Side-chain swaps in a minibinder against ClpB

The target is the bacterial ATP-dependent Clp protease ATP-binding subunit ClpB.

Target sequence: MKARGITLEVNDAARVWLADIGYDPVYGARPLKRVIQRTLENPLAIRILEGHLKEGDMARVSVDDKGEGLVITGSA

Starting binder: QEEEEEEEEEEEAEELLEESLRRIASSPAARRRFLIRIITRHLKALQPYLTLIAAQVASNGLSEAEVMKELNKASNVIFKKAINQ

Structure prediction before any mutation:
Amino acid sequence: MKARGITLEVNDAARVWLADIGYDPVYGARPLKRVIQRTLENPLAIRILEGHLKEGDMARVSVDDKGEGLVITGSA
Amino acid sequence: QEEEEEEEEEEEAEELLEESLRRIASSPAARRRFLIRIITRHLKALQPYLTLIAAQVASNGLSEAEVMKELNKASNVIFKKAINQ
């Protein structure tokens, strides 16, 4: 019996987006951690709570069409 | 209290990142490369914790508050480590 963990695939565009949104000329890189939490980690947690992201699933992360946030898709 | 402790952990991570950025980034391009590297390390290390939390939810029925608290604590530790590598 082989159990798989959760796979998190964040594409290059999403990583660039996070780097760009997480840096501000006034505040520096201080927003980065909070941006990751609010735009990615919290949505992932909700999907886990809802049963929509389970052991063996893959979560794919990309940037939305408007460039205003991240889109989490996938599993099975 | 726990909220106060979590807030201090986030502030420490933010300060650590700024100190590292000031030492390393000599240009906007170097800054972007550094931040992408930190993000990449963070996300890679986050993956096993997502698996653990999902297993705990399936087994123990954690509340939303418990899941958010556990994820935030792991995230703070992982982020600090990503910066220090």

All structures and effects on binding described here come from computation, not from measurement.

Round 1. The binder takes aspartate in place of Glu18, which lies against target Gly28, Ala29 and Arg30 and hydrogen-bonds to the Ala29 backbone. The swap is predicted to be harmless but no gain, and the starting design stays. Asp18 forms a salt bridge with target Arg30, while the backbone bond and binder Glu15's bridge to that arginine disappear, probably an even trade.

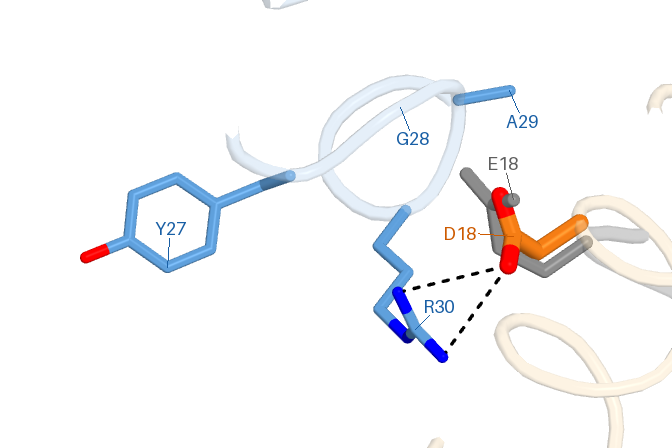
Aspartate in place of binder Glu18 near target Tyr27 to Arg30, with the old side chain gray, the new one orange and target residues blue. These views use one predicted model apiece and draw its polar contacts as dashes; the text goes by what most predictions agree on, which may be fewer bonds.

Round 2. Alanine goes in place of binder Gln47, which rests on target Thr7 and Leu8 and hydrogen-bonds to the Leu8 backbone. The design scores level with the start and is not kept. Ala47 only grazes target Ile6 and Leu8, while binder Thr40 gains a hydrogen bond to target Arg15. Either the glutamine contributes little or the new bond compensates.

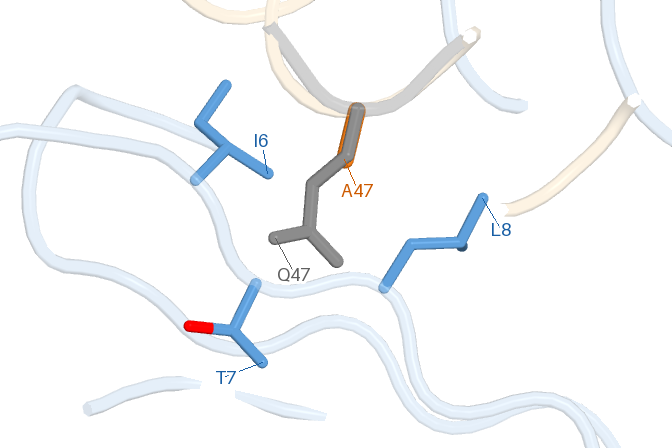
Alanine in place of binder Gln47, beside target Ile6, Thr7 and Leu8.

Round 3. This round puts serine in place of Leu62, a binder loop residue that just brushes target Leu49. The calculation is indifferent, so leucine stays. Serine is equally peripheral, which suggests that this position adds little to the interface.

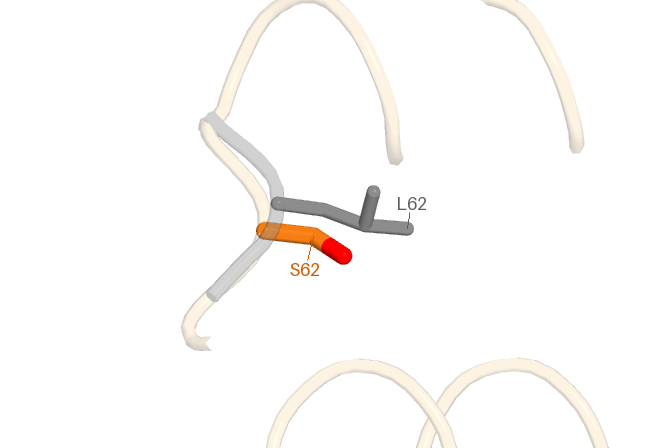
Serine in place of binder Leu62, with no target residue near enough to draw.

Round 4. The binder receives proline in place of Arg32, tyrosine in place of His42, histidine in place of Thr51 and aspartate in place of Phe79. The old residues contact, respectively, target Asp20; Ile36 and Glu41; Gly5, Ile6 and Glu55; and Leu32 and Lys33. The modelled interface deteriorates sharply, and the set is dropped. The binder shifts on the target, and Pro32 makes no lasting contact. Tyr42 keeps the histidine's partners, His51 bonds to the target backbone at Arg4 and Gly5, and Asp79 pairs with target Lys33. A proline within a helix and the loss of aromatic packing are plausible causes, though neither is tested alone.

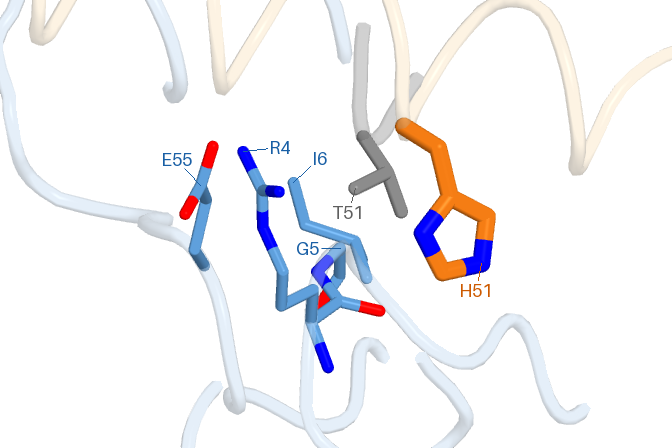
Histidine in place of binder Thr51, with target Arg4, Gly5, Ile6 and Glu55.

Round 5. Leucine is tried in place of binder Glu64, which leans on target Leu49. Predicted binding is about the same, and the swap is left behind. Leu64 reaches target Ile46 as well as Leu49, but binder Val67 and Met68 give up nearby contacts, so packing seems to be redistributed without being increased.

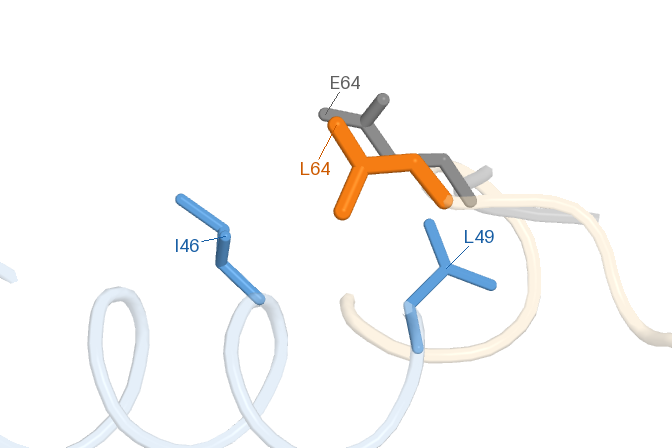
Leucine in place of binder Glu64, next to target Ile46 and Leu49.

Round 6. The swap is glutamine in place of binder Glu10, which forms a salt bridge with target Arg34. It is predicted to bind better and becomes the best design so far. Gln10 lies along target Lys33 and hydrogen-bonds to Gln37, while binder Glu15 and Leu43 gain packing on target Arg30 and Leu40, respectively. Binder Glu14 still pairs with target Arg34, so the amide may add a useful polar contact at little cost.

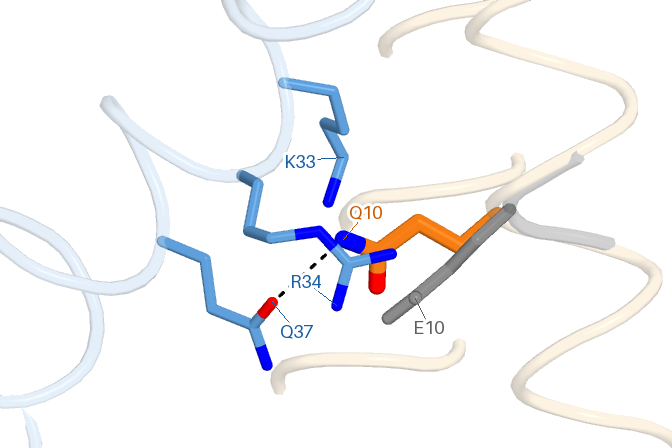
Glutamine in place of binder Glu10, with target Lys33, Arg34 and Gln37.

Round 7. With Gln10 carried forward, arginine goes in place of binder Gln47, the neighbor of target Thr7 and Leu8. The result scores neither above nor below the best design so far and is set aside. Arg47 hydrogen-bonds to target Thr7 and the Ile6 backbone. Its closeness to the positive target Arg4, along with lost packing by binder Leu43, may cancel the benefit.

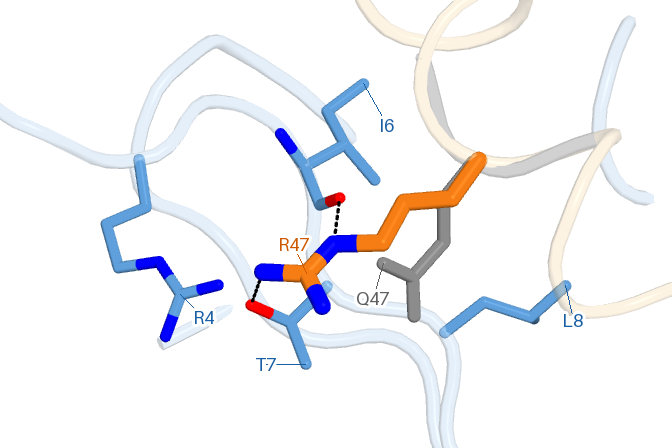
Arginine in place of binder Gln47, among target Arg4, Ile6, Thr7 and Leu8.

Round 8. The binder gets tyrosine in place of Leu21, lysine in place of Val57, alanine in place of Leu62 and methionine in place of Leu71. In that order, the originals touch target Tyr23, Ile48, Leu49 (faintly) and Glu41. The combination is disfavored by the calculation and discarded. Tyr21 hydrogen-bonds to target Tyr23, Lys57 moves to target Leu49, and Met71 spans target Glu41 and Ala45. Polar groups at the formerly hydrophobic positions 21 and 57 may be the cost, but their effects cannot be separated.

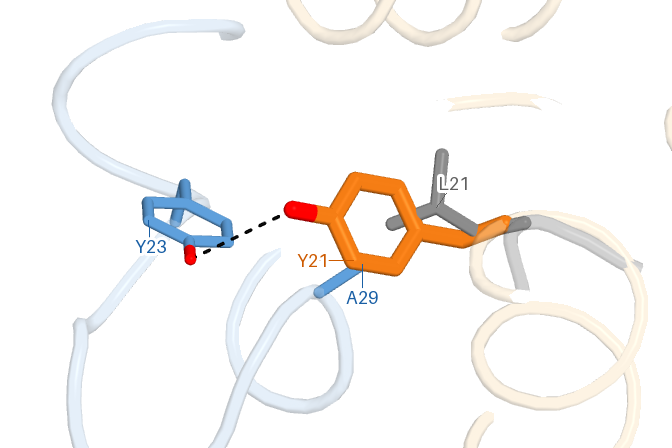
Tyrosine in place of binder Leu21, beside target Tyr23 and Ala29.

Round 9. This binder has alanine in place of Glu14, phenylalanine in place of His42, and glutamate in place of both Leu46 and Phe79. The old side chains meet, respectively, target Arg30 and Arg34; Ile36 and Glu41; Leu8 and Glu41, lightly; and Leu32 and Lys33. It scores far below the best design so far, which stands. Phe42 cannot keep the hydrogen bond to target Glu41, and Glu46 brings a like charge beside that acid. Glu79 misses target Leu32, and Ala14 has no bridge to target Arg34. Any of these could contribute.

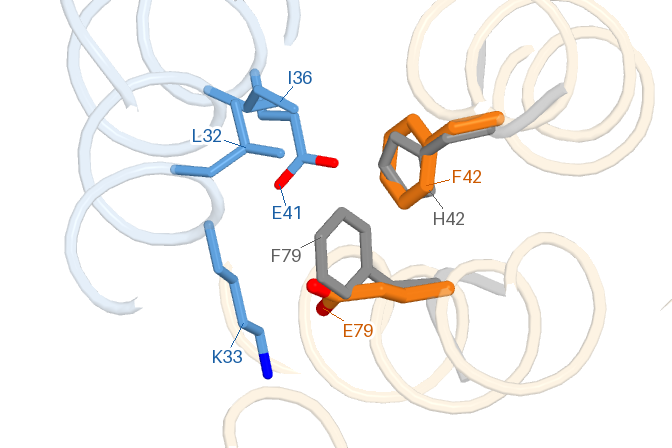
Phenylalanine in place of binder His42 and glutamate in place of Phe79, with target Leu32, Lys33, Ile36 and Glu41.

Round 10. The binder swaps are leucine in place of Arg31, glutamine in place of Arg32, alanine in place of Leu71 and aspartate in place of Asn76. Their target partners beforehand are Tyr23, Asp20, Glu41 and Lys33, respectively. Together they are predicted to be very harmful, and none is kept. Leu31 still meets target Tyr23 and Asp76 forms a salt bridge with target Lys33, but Gln32 and Ala71 hardly reach their partners. The lost bridge to target Asp20 and the thinner packing probably matter, as may binder Gln10's loss of contacts.

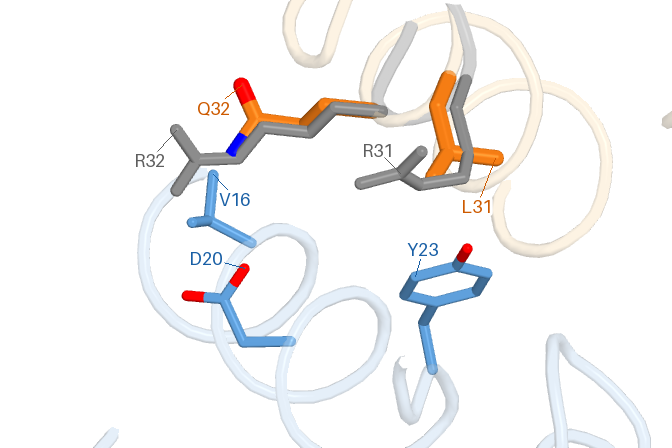
Glutamine in place of binder Arg32 and leucine in place of Arg31, near target Val16, Asp20 and Tyr23.

Round 11. The binder takes phenylalanine in place of Arg32, glutamine in place of Leu46, methionine in place of Glu64 and leucine in place of Phe79. The outgoing residues contact, in order, target Asp20; Leu8 and Glu41, marginally; Leu49; and Leu32 and Lys33. This version is predicted to bind worse and is dropped. Phe32 settles on target Val16 and Ala19, Gln46 hydrogen-bonds to target Glu41, and Met64 adds target Ile46. These gains apparently fail to repay losses that include the bridge to target Asp20 and the ring against target Leu32.

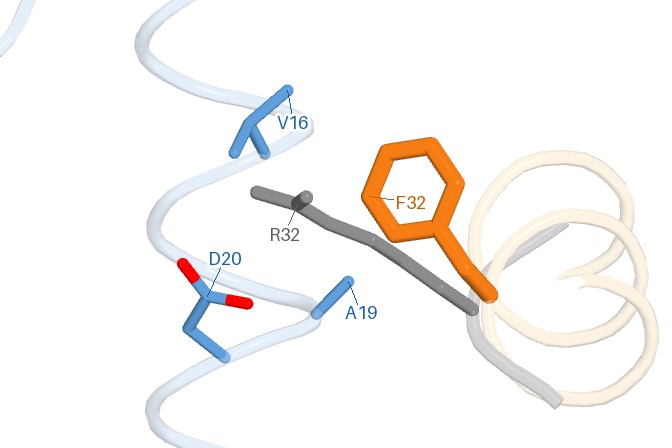
Phenylalanine in place of binder Arg32, with target Val16, Ala19 and Asp20.

Round 12. Lysine goes in place of binder Glu18, which bonds to the backbone of target Ala29 and rests against Arg30. The modelled interface deteriorates, so glutamate stays. Lys18 touches target Ala29 without the hydrogen bond, and binder Glu14 and Glu15 lose their contacts with target Arg30. Since aspartate is tolerated here, repulsion between the lysine and that arginine is the likely reason.

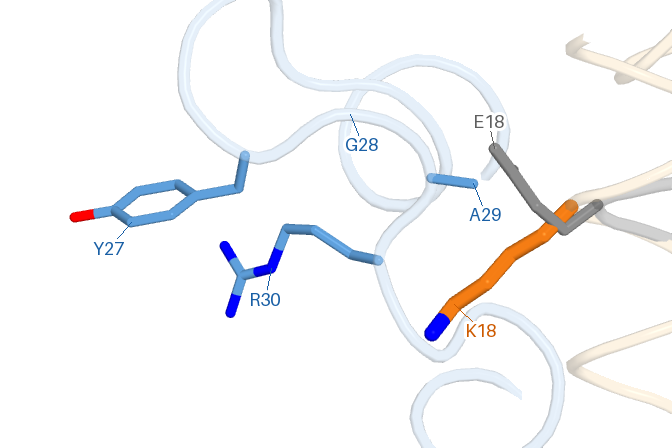
Lysine in place of binder Glu18, near target Tyr27, Gly28, Ala29 and Arg30.

Round 13. The binder receives threonine in place of Gln10, aspartate in place of Glu14, tryptophan in place of Glu15 and glutamine in place of Ser75. The originals engage, respectively, target Lys33 and Gln37; Arg30 and Arg34; Arg30; and Lys33 and Glu41. The calculation disfavors the set, which is not carried on. Thr10 bonds to target Lys33 and Gln75 retains the serine's partners, but Trp15 finds no stable contact and Asp14 touches only target Arg30. Losing salt bridges to both target arginines may explain the decline.

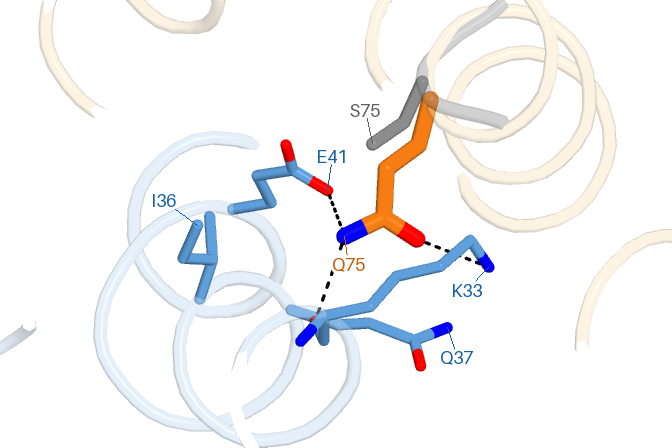
Glutamine in place of binder Ser75, with target Lys33, Ile36, Gln37 and Glu41.

Round 14. Glutamate is tried in place of binder Gln47, which sits on target Thr7 and Leu8. The swap is predicted to be harmless, without earning a place. Glu47 keeps the packing and the hydrogen bond to the target Leu8 backbone, presumably because it has much the same shape and can also accept that bond.

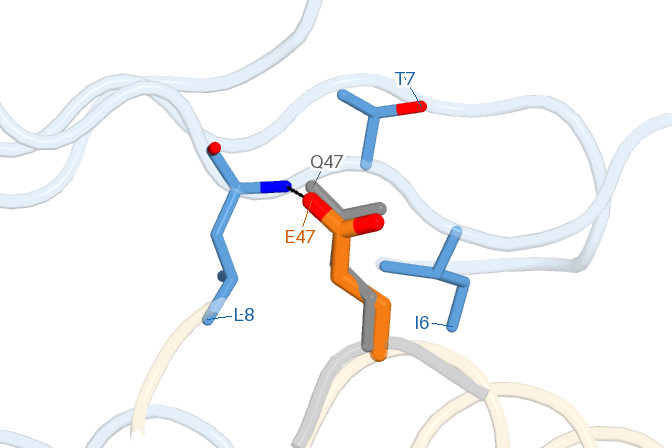
Glutamate in place of binder Gln47, beside target Ile6, Thr7 and Leu8.

Round 15. The binder gets isoleucine in place of Glu6, glycine in place of Glu14, aspartate in place of Glu18 and arginine in place of Ala58. Glu6 and Ala58 have no persistent target contact, Glu14 meets target Arg30 and Arg34, and Glu18 meets target Ala29 and Arg30. The modelled interface improves, and all four swaps enter the best design so far. Arg58 forms a salt bridge with target Glu55, and Asp18 fits against target Gly28 to Arg30 while keeping the backbone bond. Ile6 stays out of contact, and Gly14 scarcely reaches the target. The new bridge is a plausible contributor, but no swap can be credited individually, and Asp18 alone is neutral in round 1.

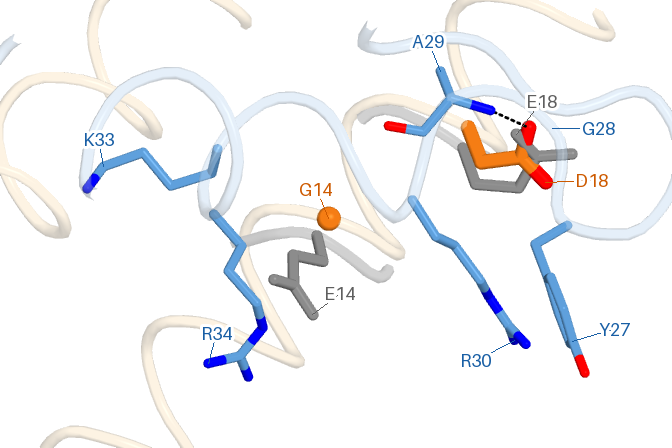
Aspartate in place of binder Glu18 and glycine in place of Glu14, with target Tyr27 to Arg30, Lys33 and Arg34.

Round 16. On this new background, lysine goes in place of binder Leu21, which lies against target Tyr23. The design is predicted to bind far worse, and leucine is retained. Lys21 still touches the tyrosine, while binder Asp18 loses target Gly28 and binder Leu43 loses target Leu40. These modest changes hardly explain so large a drop; the cost of partly burying a charge may.

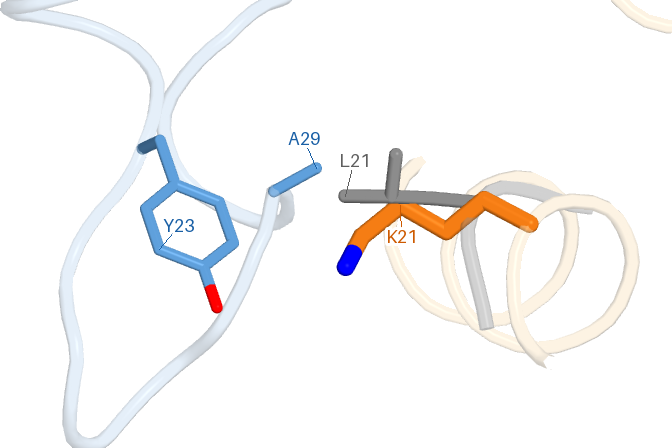
Lysine in place of binder Leu21, next to target Tyr23 and Ala29.

Round 17. The binder has methionine in place of Arg31, valine in place of His42, isoleucine in place of Gln47 and tyrosine in place of Leu71. The old residues touch, respectively, target Tyr23; Ile36 and Glu41; Ile6 to Leu8; and Glu41 and Ala45. Strongly disfavored by the calculation, the set is discarded. Met31 and Tyr71 keep those partners, but Val42 nearly loses contact, and Ile47 meets only target Leu8, without a hydrogen bond. As position 47 tolerates other swaps, losing His42 or crowding at 71 seems the likelier cause.

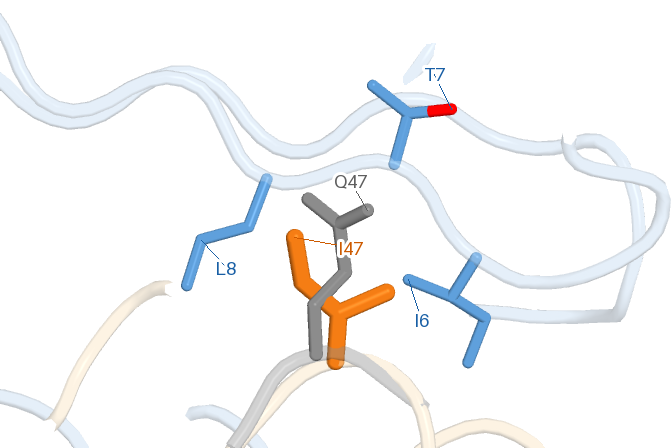
Isoleucine in place of binder Gln47, with target Ile6, Thr7 and Leu8.

Round 18. Valine goes in place of binder Ile38, which has no consistent contact with the target. Predicted binding is essentially unchanged, and isoleucine stays. Valine is also out of contact, so the small trim probably goes unnoticed at the interface.

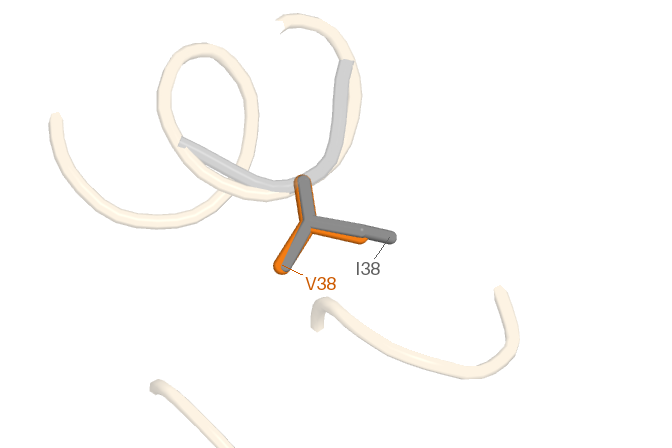
Valine in place of binder Ile38, with no target residue close enough to show.

The best design overall comes from round 15 and carries Ile6, Gln10, Gly14, Asp18 and Arg58. It scores far above the start, and its interface is predicted with confidence.

Final binder: QEEEEIEEEQEEAGELLDESLRRIASSPAARRRFLIRIITRHLKALQPYLTLIAAQVRSNGLSEAEVMKELNKASNVIFKKAINQ

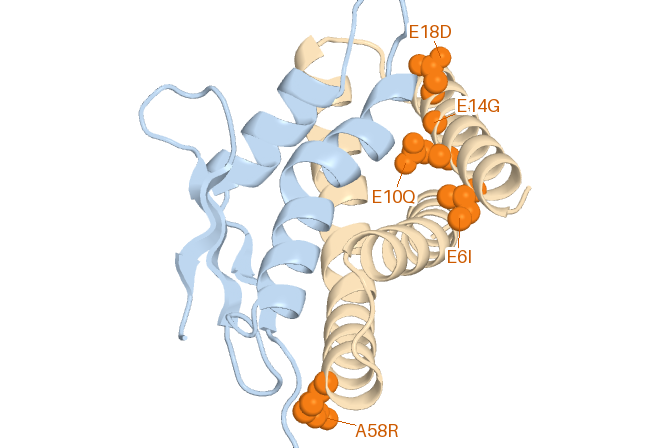
The final complex, with the target pale blue, the binder pale orange and side chains that differ from the start as orange spheres.

The predictions favor a hydrophobic binding face bordered by matched polar groups. In the model, binder Leu21 and Leu35 cover target Tyr23, while binder Leu17, Ile39 and Phe79 gather around target Leu32. Binder Leu43 and Leu50 meet target Leu8, and binder Ile53, Val57, Met68 and Leu71 line the target helix from Glu41 to Ile48. The clearest single-swap evidence is at binder position 21, where leucine is strongly favored over lysine.

Among the binder's polar positions, the calculation prefers glutamine to glutamate at 10, and an acid to lysine at 18, beside target Arg30. The favored design also pairs binder Glu15, Arg32, His42 and Arg58 with target Arg30, Asp20, Glu41 and Glu55, respectively. Every set that replaces binder Arg32, His42, Leu71 or Phe79 scores lower, so they are best retained, although none is tested alone. Binder positions 38, 47, 62 and 64 accept the single swaps tried, without predicted gain. The predictions argue against charges in the hydrophobic face, like charges beside target Arg30 or possibly Glu41, and giving up established packing just to add a hydrogen bond or salt bridge.